# A nanobody against a TonB family protein from Sedimenticola selenatireducens

Target sequence: MRNLYVTQLLKHIEQFKNYPLPARKRNIEGQVKVSFSLSASGILSGLQVTGGHALLNKATQRALERALPLPPSQVPVEWPIQVSFYLKYSLSM

Starting nanobody, numbered sequentially along the chain: QVQLQESGGGLVQPGGSLRLSCAASGSSISLYSMGWYRQPPGKQREWVATILRAGVENYADSVKGRFAISRDNAKNTVYLQMNDLKPEDTAVYYCNAERGGVDSWGQGTQVTVSS

The predicted pose of the binder on its target:
Amino acid sequence: MRNLYVTQLLKHIEQFKNYPLPARKRNIEGQVKVSFSLSASGILSGLQVTGGHALLNKATQRALERALPLPPSQVPVEWPIQVSFYLKYSLSM
Amino acid sequence: QVQLQESGGGLVQPGGSLRLSCAASGSSISLYSMGWYRQPPGKQREWVATILRAGVENYADSVKGRFAISRDNAKNTVYLQMNDLKPEDTAVYYCNAERGGVDSWGQGTQVTVSS
């Protein structure tokens, strides 16, 4: 069964994603990998924000910062939980 | 508006250590995501490390395990502890403060790693 909490975290963080204007003006697209370990007390460790253009990586760090603190789990999980996902930046309508 | 002043650069042998400091004024660093960038001779400025307001740290692959970023909000200061220094770490190191997509930069401090 897919961990519903990881899906919740992705949806939560994605609400804070903003396409940086310099990247939009230059038609820079791509995806940024985000990974971290999350403790039961809500502490993030081992953060990696990689794989995209520098402007997109920085925008993704900003989105994560705006998303903190992360919401608690409504289901049992084995702590600590490893979280990994991509944030996608696309100029298509 | 935050103003930033780096210090602690210098000449060091390979394998050595330095601690850089970035003193901030005009605003509290607690409002900002803080970071370090560096510009090697003849190259573009590159990202080194970031510490978010909540204390979450992120590092470039080339410095992971050797460098540690920290902040002391009470002293309004950000640090970069650099261990196991290599000649390729030679650069001007810049402190950065970011809020709302707007960056503030220090003047830079020179780090030279040479035998």

The site on this TonB family protein centered on a helix bearing Lys58, Gln61, Arg62, Leu64 and Glu65. Beside it lay the target's strand residues Leu44, Gln48 and Val49 and loop residues Leu47 and Leu68. The nanobody approached mainly with its CDR2 and CDR3 loops. All structures and outcomes here were computed, and none was confirmed by experiment.

## The helix and the loops facing it

The first mutant changed Ser33 to Arg in CDR1, where the serine had grazed target Glu65. Predicted binding fell far below that of the starting design, and no reliable pose emerged. Despite the attractive charge nearby, arginine may have been too large for the space.

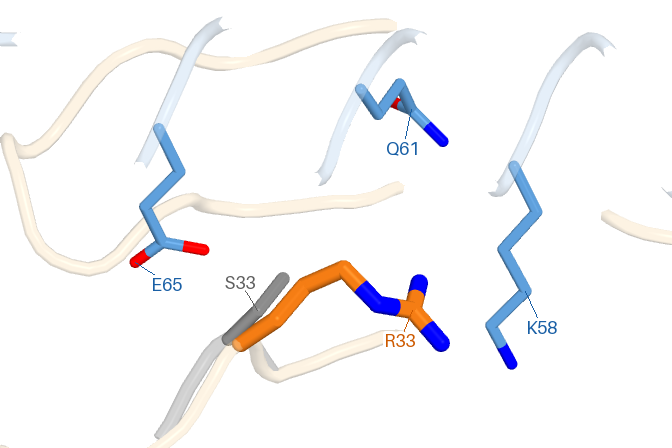
Ser33 to Arg on the earlier pose, with the old side chain gray, the new one orange, and target Lys58, Gln61 and Glu65 blue. The close-ups each come from a single predicted structure, whose polar contacts are dashed; the text counts only contacts that most of the models share.

The next mutant combined Glu57 to Leu in CDR2 with Gly100 to Glu in CDR3. Glu57 had only brushed target Leu47, and Gly100 had no lasting contact. The computed effect on binding was neutral, so neither was kept. The new residues were just as peripheral, which probably explained the indifference.

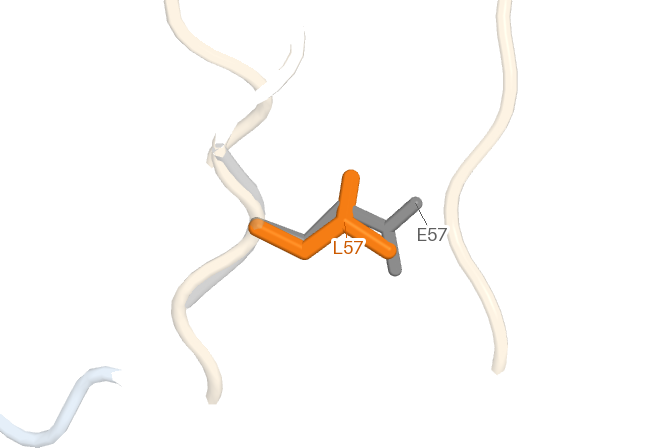
Glu57 to Leu, with no target residue close enough to draw.

Leu52 to Met altered a CDR2 residue that rested against target Glu65. In silico this looked like an upgrade, and it became the running best. Met52 reached target Gln61 and Leu64 as well as Glu65, although binder Arg53 stopped packing against Glu65. The longer, flexible side chain seemed to cover more of the helix.

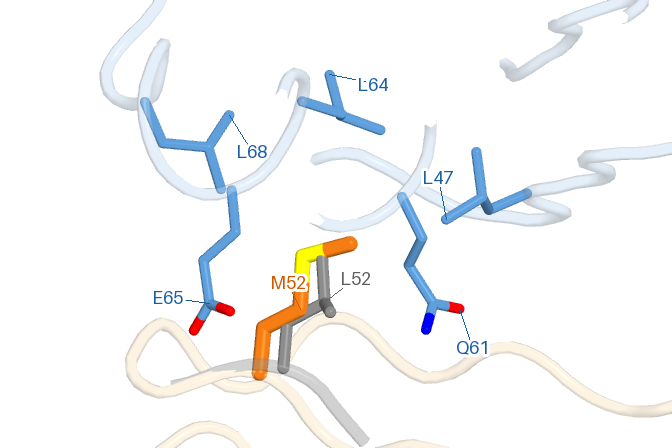
Leu52 to Met, with target Leu47, Gln61, Leu64, Glu65 and Leu68.

Glu98 to Asp shortened a CDR3 acid that lay against target Arg62 and near the like charge of Glu65. Predicted affinity went up, and the mutation was carried forward. Asp98 formed a salt bridge with Arg62 and packed against target Lys58, apparently trading repulsion for attraction. Elsewhere in the binder, Arg53 regained its packing on Glu65, while Ser33 lost a hydrogen bond to Glu65 and Thr50 its packing on target Gln61.

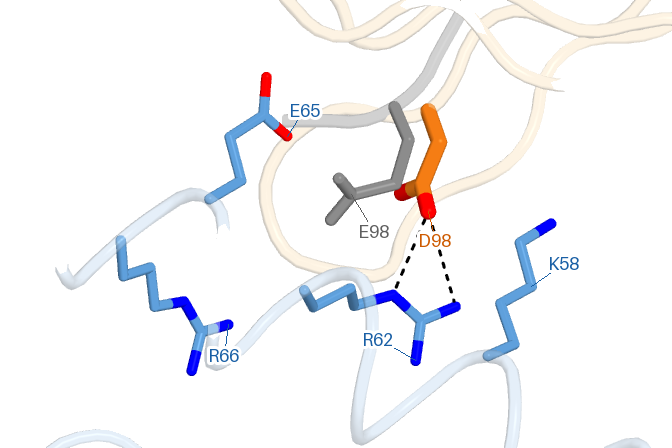
Glu98 to Asp, with target Lys58, Arg62, Glu65 and Arg66.

## Charged partners and the neighboring strand

Arg53 to Leu was paired with Asp103 to Tyr. Arg53 had held target Glu65 through a salt bridge, packing and a backbone hydrogen bond, while Asp103 had paired with target Lys58. Modelling showed a large loss relative to the running best. The complex could not be placed with confidence, plausibly because two salt bridges were removed at once.

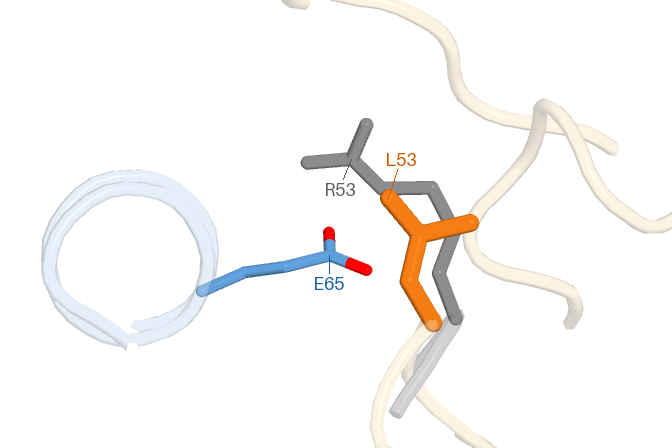
Arg53 to Leu on the earlier pose, with target Glu65.

Another mutant joined Asn58 to Leu with Asp103 to Glu. Binder Asn58 had touched target Leu47 and hydrogen-bonded to Gln61, and Asp103 still paired with target Lys58. The predicted effect was favorable, and both mutations entered the running best. Binder Leu58 packed against target Leu47, Val49 and Gln61, while Glu103 bridged to target Arg62 instead. Wider nonpolar contact, the new charge pairing or both could have been responsible.

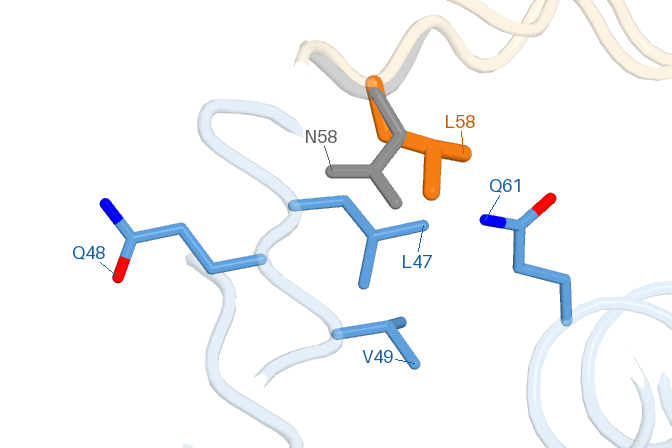
Asn58 to Leu, with target Leu47, Gln48, Val49 and Gln61.

Arg53 to Tyr revisited the residue that gripped target Glu65. Computationally, it looked like a severe downgrade. Tyrosine kept the packing and the backbone hydrogen bond, but the salt bridge vanished and the pose shifted. Together with the earlier leucine mutant, this suggested that the positive charge mattered.

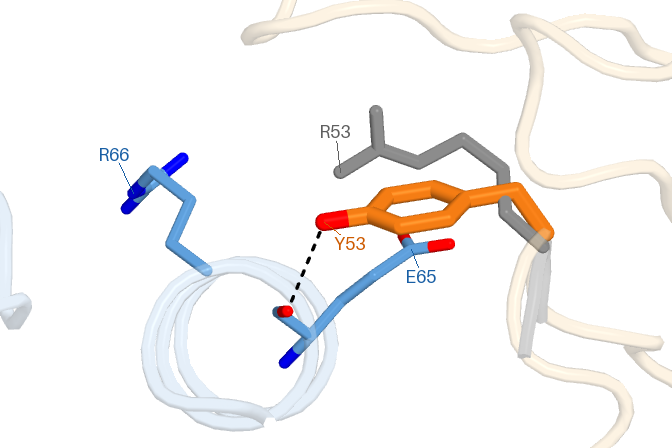
Arg53 to Tyr, with target Glu65 and Arg66.

## CDR3 opposite target Lys58 and Arg62

Asp98 to Tyr replaced an acid that by now formed salt bridges with both target Lys58 and Arg62. Predicted affinity dropped sharply, and the pose became uncertain. A bulky neutral ring presumably could not stand in for a compact carboxylate between two positive charges.

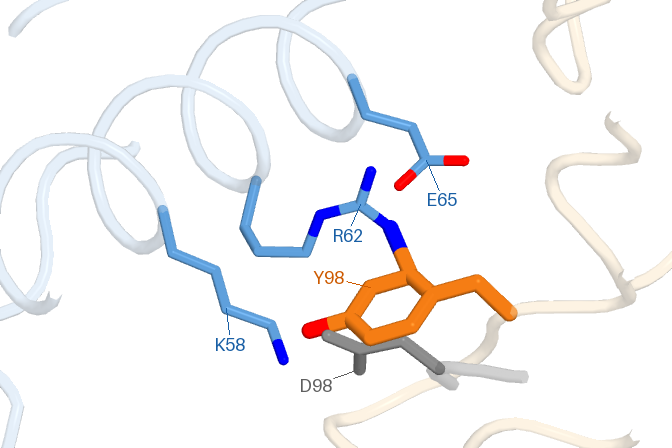
Asp98 to Tyr, with target Lys58, Arg62 and Glu65.

Glu103 to Arg reversed the charge of a residue paired with target Arg62. The modelled result was a heavy loss against the running best, with no dependable pose. An arginine here would probably be repelled by the target's basic patch.

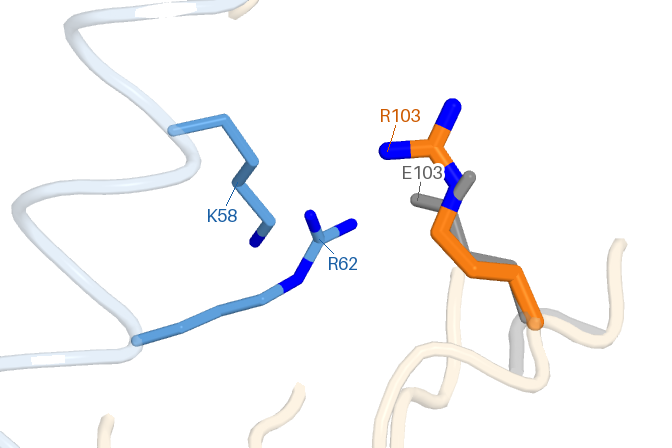
Glu103 to Arg on the earlier pose, with target Lys58 and Arg62.

Ala54 to Leu came with Asp98 to Glu. Ala54 had skimmed target Leu68, and Asp98 bridged target Lys58 and Arg62. The computed effect was strongly unfavorable, and no convincing pose was found. Returning to glutamate undid an earlier gain, but the starting design had docked with Glu98, so added bulk at position 54 may also have contributed.

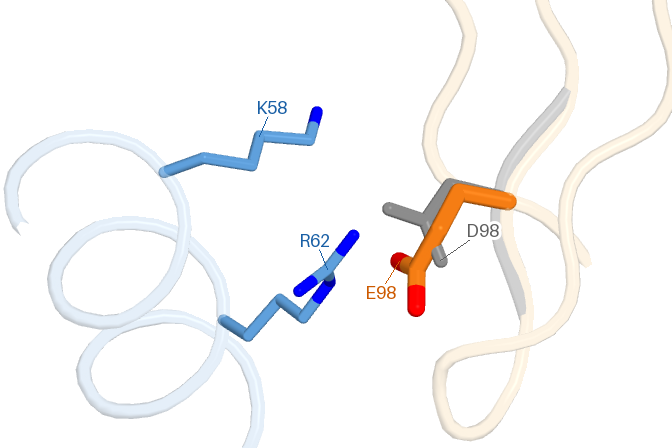
Asp98 to Glu on the earlier pose, with target Lys58 and Arg62.

## Small binder residues along the helix

Thr50 to Phe changed a CDR2 residue that hydrogen-bonded to target Gln61. In silico it was a major step down, leaving no trustworthy pose. Phenylalanine could not make that bond and may have crowded the helix.

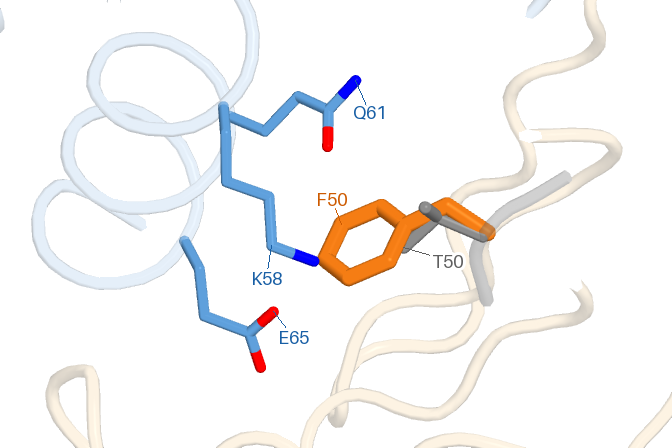
Thr50 to Phe, with target Lys58, Gln61 and Glu65.

Ser33 to Asn was tested with Gly101 to Asp. The old residues had lightly touched target Glu65 and Arg62, respectively. Predicted affinity fell steeply, and the binder found no clear placement. Such faint contacts did not explain the loss, though either position might have needed a small residue.

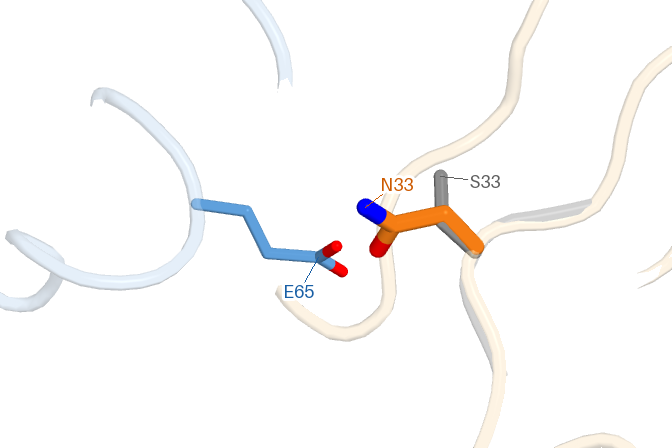
Ser33 to Asn on the earlier pose, with target Glu65.

Gly101 to Trp and Glu103 to Ile both faced target Arg62, which the glycine had grazed and the glutamate had held in a salt bridge. The prediction was a large loss relative to the running best, again without a reliable pose. Added bulk and lost charge were both plausible causes.

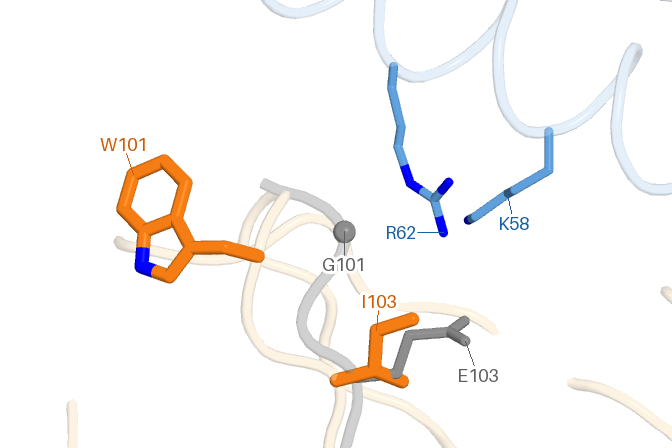
Glu103 to Ile and Gly101 to Trp on the earlier pose, with target Lys58 and Arg62.

Ser33 to Asn returned alongside Glu103 to Gln, altering a light contact with target Glu65 and the salt bridge to target Arg62. The modelled effect was very unfavorable, and the pose was unresolved. Glutamine preserved the shape of glutamate without its charge, which fitted a need for an acid. However, Asn33 had appeared in another poorly ranked mutant and could equally have been the cause.

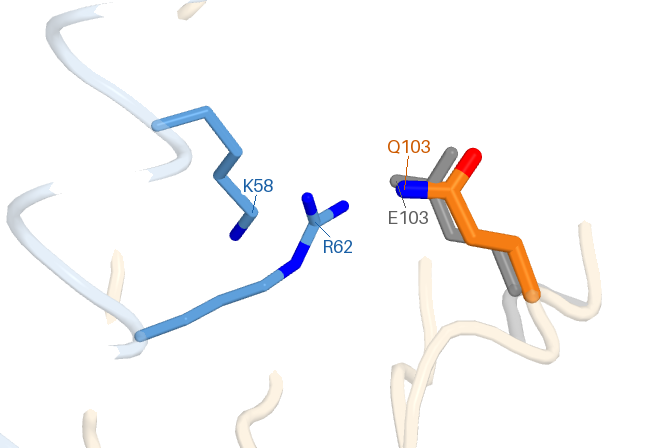
Glu103 to Gln on the earlier pose, with target Lys58 and Arg62.

## CDR2 and the target's leucine patch

Met52 to Phe was combined with Val56 to Ile. Met52 then lay against target Gln61 and Glu65, and Val56 against target Leu44 and Leu47. The pair looked like an upgrade in silico and became the running best. Phe52 contacted target Leu47, Gln61, Leu64, Glu65 and Leu68, while Ile56 added Leu68 to the valine's partners. Together, the larger side chains probably buried more of this nonpolar surface.

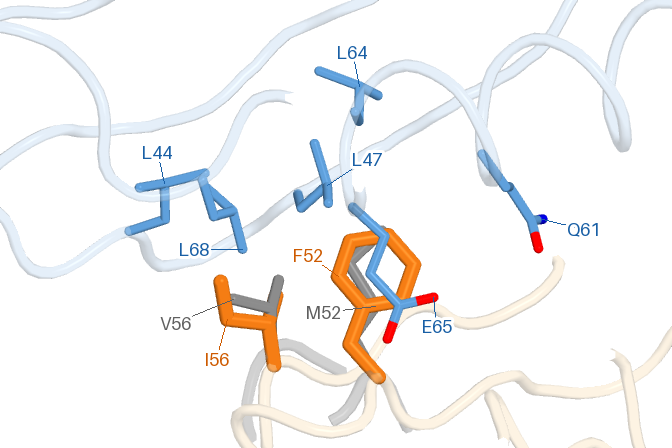
Met52 to Phe and Val56 to Ile, with target Leu44, Leu47, Gln61, Leu64, Glu65 and Leu68.

Ser33 to Gly accompanied Leu58 to Pro. The serine had brushed target Glu65, and the leucine had covered target Leu47, Val49 and Gln61. Predicted affinity went down substantially. Gly33 still grazed Glu65, but Pro58 retained only Leu47, and binder Phe52 lost target Leu68. New hydrogen bonds from binder Tyr37 and Asn96 to target Lys58 did not compensate. Reduced packing was a likely cause, though either mutation could also have disturbed the backbone.

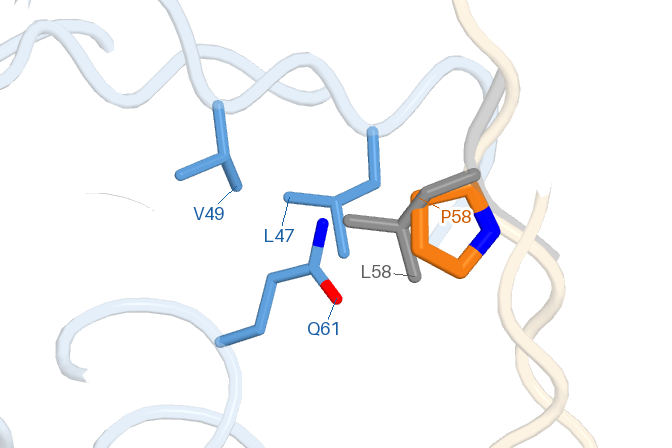
Leu58 to Pro, with target Leu47, Val49 and Gln61.

Ala54 to Asp was paired with Ile56 to Ala. Ala54 now sat just within reach of target Glu65, and Ile56 packed against target Leu44, Leu47 and Leu68. The computed outcome was a large loss against the running best. The binder adopted a different pose in which neither new residue held a stable contact. Lost nonpolar packing, an acid placed near Glu65, or both may have displaced it.

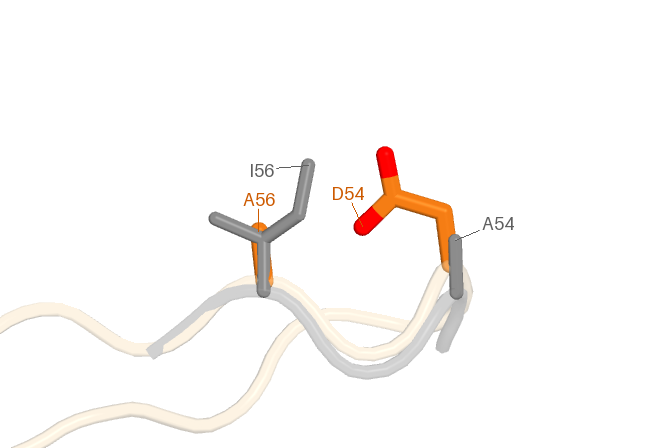
Ile56 to Ala and Ala54 to Asp, with the old binder laid onto the new pose and no target residue close enough to draw.

## The interface as a whole

The overall best design was the mutant that introduced Phe52 and Ile56, and it also carried Leu58, Asp98 and Glu103. It had a confidently modelled interface and was predicted to bind far better than the starting nanobody.

Final sequence: QVQLQESGGGLVQPGGSLRLSCAASGSSISLYSMGWYRQPPGKQREWVATIFRAGIELYADSVKGRFAISRDNAKNTVYLQMNDLKPEDTAVYYCNADRGGVESWGQGTQVTVSS

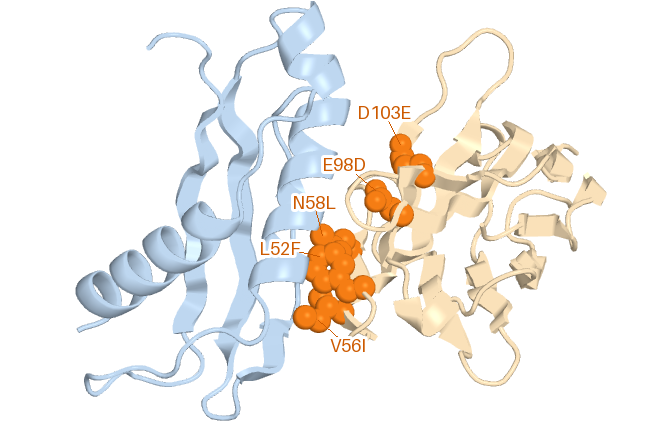
The final complex, with the target pale blue, the binder pale orange, and side chains that differ from the start as orange spheres.

The predictions favored a binder that combined nonpolar coverage with matched charges. In CDR2, they favored Phe52, Ile56 and Leu58 over the target surface formed by Leu44, Leu47, Val49, Leu64 and Leu68, although each of these arrived as part of a double mutation. Target Gln61 was best met by a small hydrogen-bonding residue, binder Thr50, with framework Trp47 packed alongside.

On the helix, the predictions called for a positive charge at binder position 53 opposite target Glu65, and a short acid at position 98 between target Lys58 and Arg62. They also favored an acid at binder position 103, although Glu103 was not among the final model's principal contacts.

The changes to avoid, by these predictions, were removing or reversing those charges and placing large side chains at binder positions 33 or 50. With less certainty, since the evidence came from double mutants, they also argued against shrinking the nonpolar residues at 56 and 58 or enlarging Ala54 and Gly101.